User: What surface does this minibinder have to cover?

Model: A largely helical face of a TetR-type transcriptional regulator from Hyphomicrobiales, a protein with a Proteobacteria-type C-terminal domain. All structures and binding outcomes here come from computation rather than measurement.

User: Here is the target: MLTRLGKAFVEFLCQPSGISPLRTVMSIAERMPEVGRSFYEAGPMCGITRLGAHLDAQVEARVLKIEDTEVAAAQALDSCQSTMFKPLLFNAGGAPTEERVAYVVGIAVRTFLAAYQRR

And the starting binder: SPYKEEIKGLIKGIDKLAKKAKNPKDKEELKKAKKALKKLKKMAEKSDDDELFAAVIAYFRFFIFFFDFDLNN

Predicted complex (target, then binder):
Amino acid sequence: MLTRLGKAFVEFLCQPSGISPLRTVMSIAERMPEVGRSFYEAGPMCGITRLGAHLDAQVEARVLKIEDTEVAAAQALDSCQSTMFKPLLFNAGGAPTEERVAYVVGIAVRTFLAAYQRR
Amino acid sequence: SPYKEEIKGLIKGIDKLAKKAKNPKDKEELKKAKKALKKLKKMAEKSDDDELFAAVIAYFRFFIFFFDFDLNN
Repeated sequence: MLTRLGKAFVEFLCQPSGISPLRTVMSIAERMPEVGRSFYEAGPMCGITRLGAHLDAQVEARVLKIEDTEVAAAQALDSCQSTMFKPLLFNAGGAPTEERVAYVVGIAVRTFLAAYQRR
Repeated sequence: SPYKEEIKGLIKGIDKLAKKAKNPKDKEELKKAKKALKKLKKMAEKSDDDELFAAVIAYFRFFIFFFDFDLNN
């Protein structure tokens, strides 16, 4: 589940139709902080909360041991986009290949499970 | 305008999710999101602010992505 989500999330973030609006929200957040806050709370934070609820279920099932599932969810999503999303955001690189996405997401998931998988 | 067509697509995306959703709480949340999207679209049109249109689009793309993934898992 986490690998599928990580791959889908990176592909979603890196779509050209998604990158341009994100640059715009970031550029106006200073002059329109209510818009910036509303975007974060209903977009990224909504995703973190939903993944966190899934992780709560895994902790309850004793598959994972996590002290703070909201932080863990946020870090999982953040780590999946490493080296791929920010270059696109700053127009400093091209879209990542499927192989590159799978590679980076694989590292992120392995790191997550090393930290949180119950023994 | 390209923003209006993209927002139309987002509304259709919410409608598809609402048909997929099985419990009343998910359906209610999607109905609220659709109303919010229509209200934000109207505000952006009134102000003629392309940056506000872009923010609305970014917001609903994230909402639809996470909601769709959650419904499939």

Each round mutates the best binder so far, the parent. What do A54E, A55E, R61Y and F69L do?

Model: They are predicted to impair binding. All sit in helix 3, where two small alanines become charged, but neither design has a reliable pose to explain the loss.

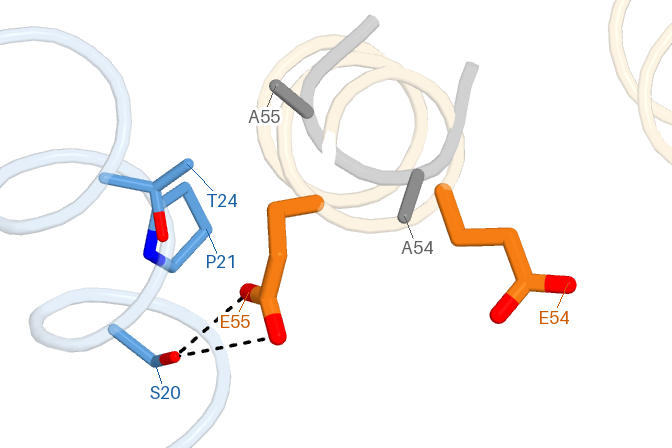
A55E and A54E near target S20, P21 and T24, with the old binder laid onto the new pose (old side chains gray, new orange, target blue). These views use one predicted model apiece and draw its polar contacts as dashes; the description keeps to bonds found in a majority of the models.

User: What about E51V and R61T?

Model: The pair makes a poorer predicted binder. Helix 3 loses two charges, but its placement remains uncertain.

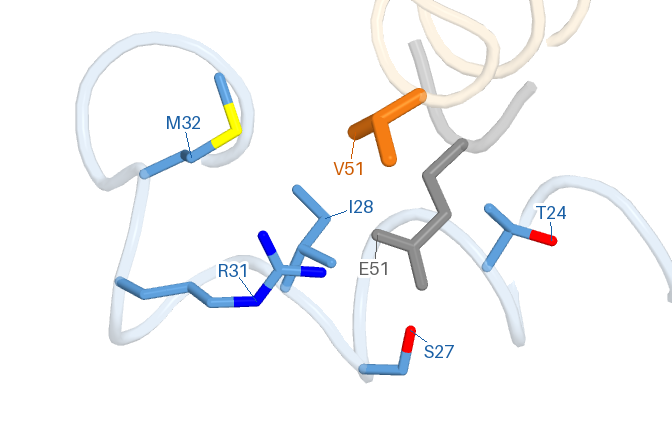
E51V near target T24, I28 and R31.

User: And F66Y?

Model: It is predicted to diminish binding. The ring in helix 3 gains only a hydroxyl, which can be costly to bury, though no dependable pose shows its surroundings.

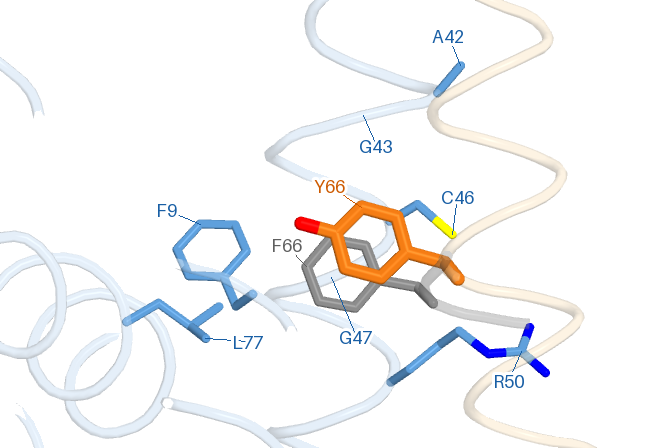
F66Y near target F9, G43, G47 and L77.

User: How do D49Y and A58L fare?

Model: Predicted binding is about the same, so the starting design remains the parent. These larger side chains, in a loop and helix 3 respectively, leave the docking unresolved.

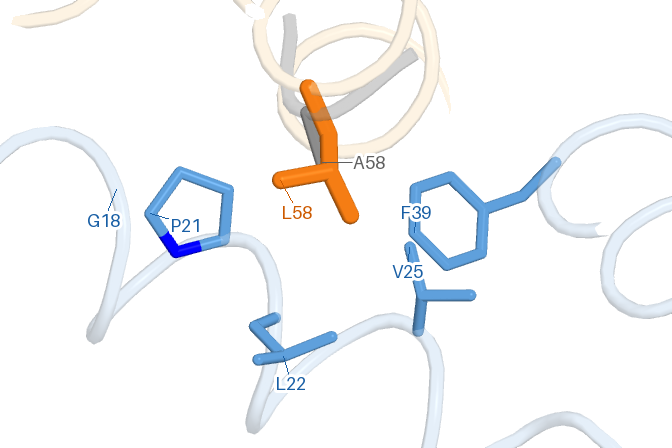
A58L near target P21, L22 and F39.

User: What happens with E51D and Y59I?

Model: They are predicted to improve binding and are carried forward. Helix 3 now docks confidently: D51 rests against target T24 and I28 and forms a salt bridge with R31, while I59 meets target S38 and F39. The smaller side chains may let the helix settle, but neither can be credited alone.

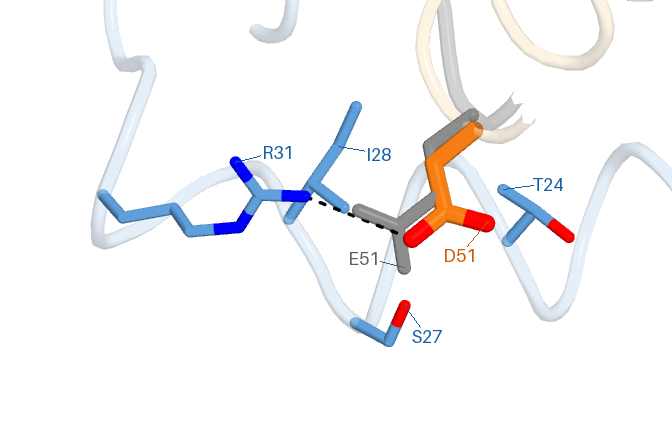
E51D near target T24, I28 and R31.

User: And F62W?

Model: This variant is predicted to bind more tightly and becomes the parent. Like phenylalanine, tryptophan in this helix 3 position nestles among target F9, F12, L13, F39, G43 and P44, though it gives up L22. Its larger ring probably fills this hydrophobic hollow better. Binder I57 and R61 also gain target P21 and G18, respectively, while binder L52 leaves target M32 and V35.

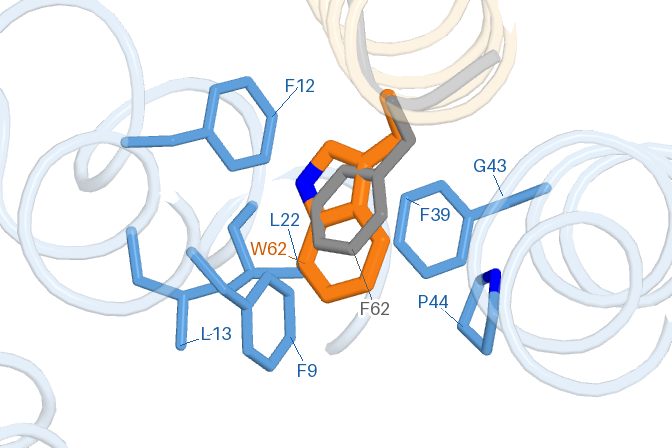
F62W among target F9, F12, L13 and F39.

User: What about R61E with F66Y?

Model: They are predicted to impair binding greatly. Binder position 61 keeps target F12 but loses G18 and the hydrogen bond to Q15. Position 66 stays against target F9, G43 and G47, trading L77 for L5. A hydroxyl may suit that nonpolar patch poorly, consistent with F66Y alone, but both mutations could contribute.

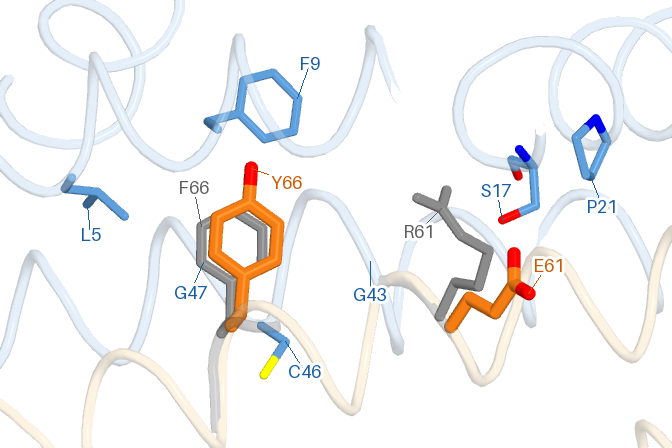
F66Y and R61E near target L5, F9, S17 and G47.

User: And F65Y with F66V?

Model: The result is a far poorer predicted binder, with no trustworthy pose. The parent's F65 lies on target L5, A8, F9 and F12. Adding polarity there while shrinking neighboring F66 plausibly disrupts a continuous hydrophobic surface.

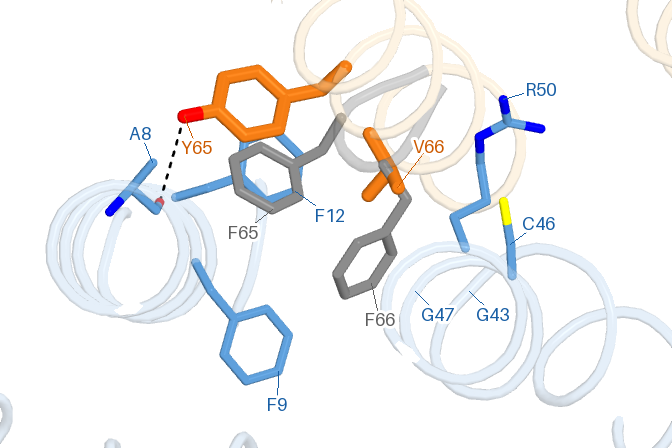
F66V and F65Y near target A8, F9, F12 and G47.

User: What do A58D and F69T do?

Model: They are predicted to diminish binding sharply, and the pose becomes uncertain. In the parent, A58 fits against target P21 and F39, and F69 covers target M1, R4, L5 and A8. Aspartate may bury a charge, while threonine offers much less packing surface.

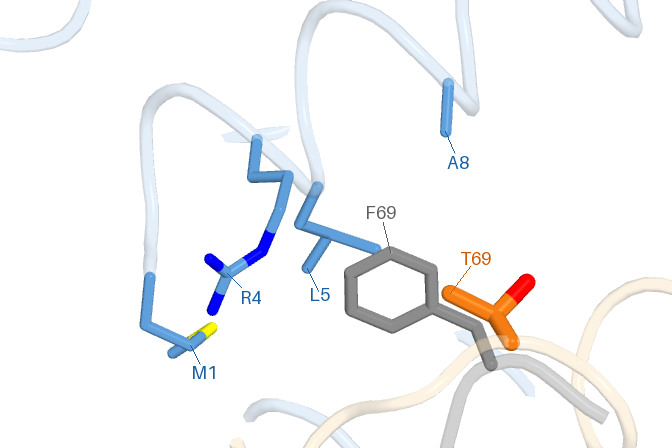
F69T near target M1, R4, L5 and A8.

User: How about E29R, F65I, F66Y and F69E?

Model: This design is predicted to bind far more weakly and cannot be placed reliably. Three packing phenylalanines change at once, and helix 2's salt bridge partner for target R50 turns positive. Any of these could matter.

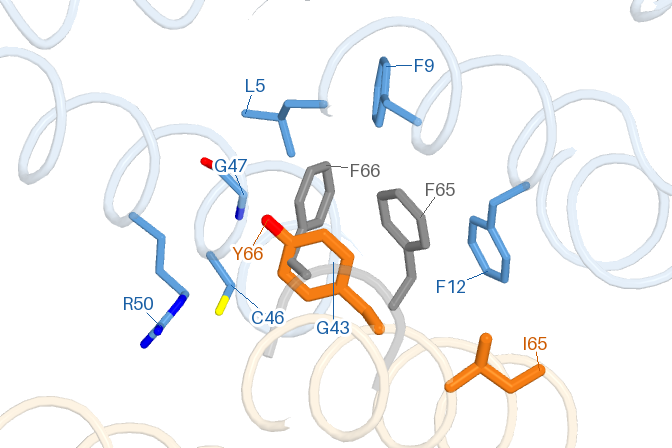
F66Y and F65I near target L5, F9, F12 and G47.

User: And E6Q, A54S, A55G and F63I?

Model: Together they are predicted to impair binding. S54 keeps target P21 and T24, I63 keeps target A42, and positions 6 and 55 make only glancing contact to begin with. Despite new contacts elsewhere, binder E29, I57 and D70 lose target R50, P21 and H54, respectively. Glycine may loosen helix 3, but the cause is unclear.

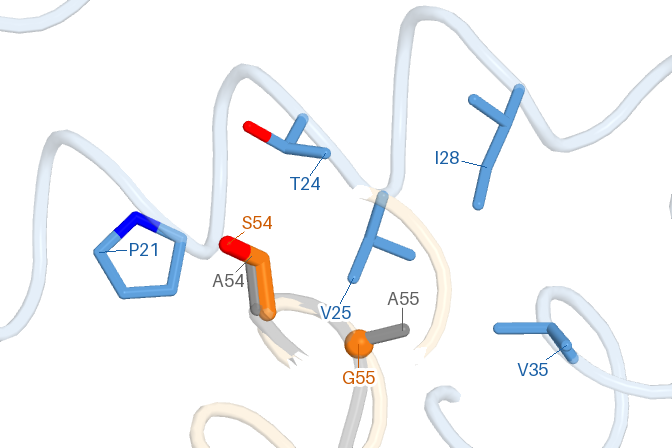
A54S and A55G near target P21, T24 and V25.

User: What about E29Y, I59P, F65Y and D70G?

Model: They make a much poorer predicted binder, without a credible pose. Two acidic partners of target R50 disappear, position 65 gains a hydroxyl, and proline probably distorts helix 3 where the parent meets target S38 and F39.

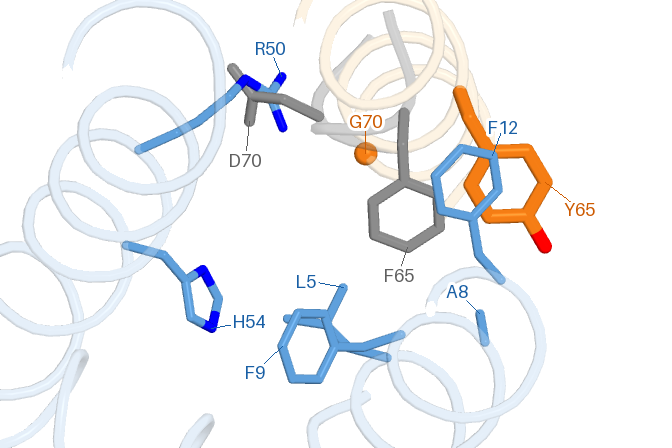
F65Y and D70G near target F9, F12, R50 and H54.

User: And D26E with F65L?

Model: The pair is predicted to impair binding severely, leaving the docking uncertain. Leucine may not replace the ring's broad contact with target L5, A8, F9 and F12. Lengthening D26 in helix 2 could also disturb its salt bridge to target R50.

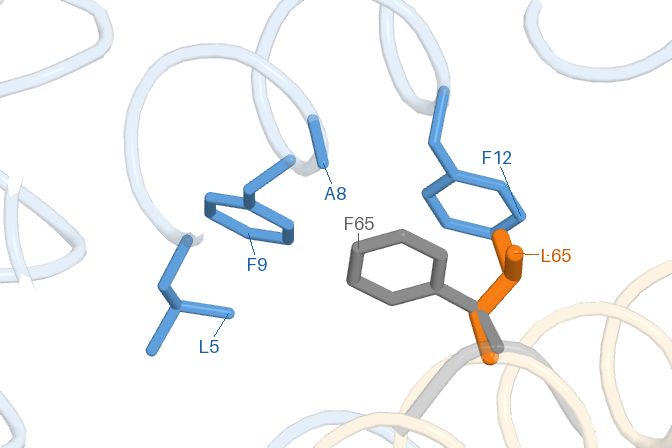
F65L near target L5, A8, F9 and F12, with the variant laid onto the parent's pose.

User: How do E6S, E29K, I57V and F69Y fare?

Model: Predicted binding is essentially unchanged, and the parent stays. K29 loses the salt bridge to target R50, while V57 keeps target P21. Y69 still covers target L5 and A8 and adds hydrogen bonds to R4, L5 and R50, although binder F65 and N73 lose target L5 and R4, respectively. Gains and losses may cancel.

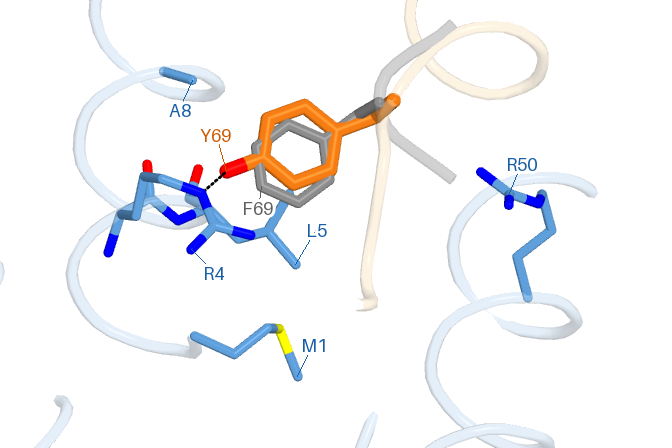
F69Y near target R4, L5, A8 and R50.

User: What do A54K and F67M do?

Model: They are predicted to boost binding, and both enter the parent. K54 touches target P21 and T24, as alanine does. M67, also in helix 3, keeps target R50 and adds C46, perhaps because a flexible chain fits there better than a ring. Binder R61 loses target G18. Neither mutation's share is isolated.

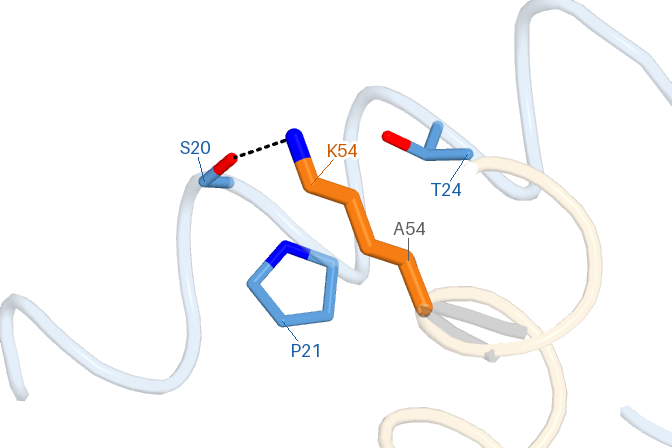
A54K near target S20, P21 and T24.

User: And I11K, K54A, I57V and L71I?

Model: This variant is predicted to bind more tightly and becomes the parent. A54 and V57 retain their positions' contacts around target P21, suggesting that lysine at 54 is dispensable. Positions 11, in helix 1, and 71 make no lasting target contact. Binder R61 regains target G18, while binder D70 loses its hydrogen bond to target H54. These shifts do not clearly explain the gain.

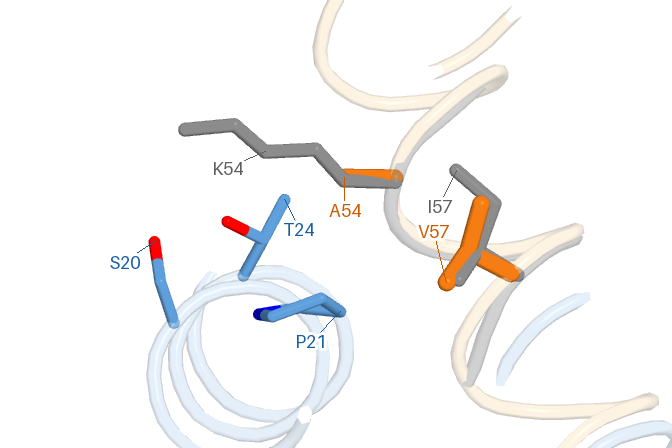
K54A and I57V near target S20, P21 and T24.

User: What about M43K, D51E, I59Y and F63L?

Model: They are predicted to diminish binding greatly. E51 keeps the salt bridge to target R31, and K43 has no stable target contact. Y59, however, trades target F39 for A42, and L63 only grazes target A42 and C46, where phenylalanine packs. Lost hydrophobic packing is a plausible cause, though the mutations cannot be separated.

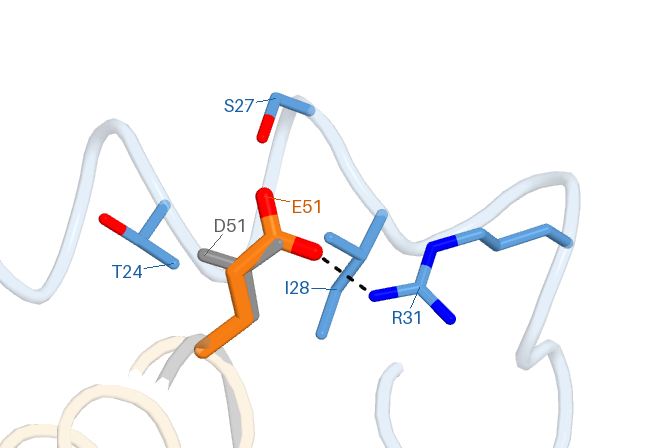
D51E near target T24, I28 and R31.

User: Which design is best overall?

Model: The one from round 16, a far better predicted binder than the start. It carries I11K, E51D, I57V, Y59I, F62W, F67M and L71I: SPYKEEIKGLKKGIDKLAKKAKNPKDKEELKKAKKALKKLKKMAEKSDDDDLFAAVVAIFRWFIFFMDFDINN

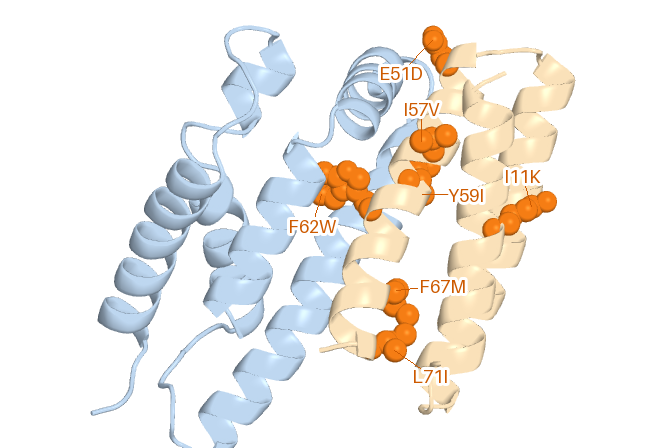
The final complex, with the target pale blue, the binder pale orange and side chains that differ from the start as orange spheres.

User: What does this target want from a binder?

Model: The predictions favor a hydrophobic face on helix 3. At its center, tryptophan at 62, the only individually isolated gain, meets target F9, F12, L13 and F39. Phenylalanines at 65 and 66 extend that surface, and phenylalanine or tyrosine at 69 covers target L5 and A8. Compact A54, V57 and A58 sit against target P21, I59 reaches target F39, and F63 and M67 meet target C46.

Around the edge, the favored design pairs D51 with target R31, R61 with target Q15, and D26, E29 and D70 with target R50, although E29 appears replaceable.

The predictions disfavor tyrosine at 66. Judging only from combined mutations, they also disfavor replacing F65 or R61, acids at 55 or 58, tyrosine at 59, nonaromatic residues at 69, and proline or glycine within helix 3.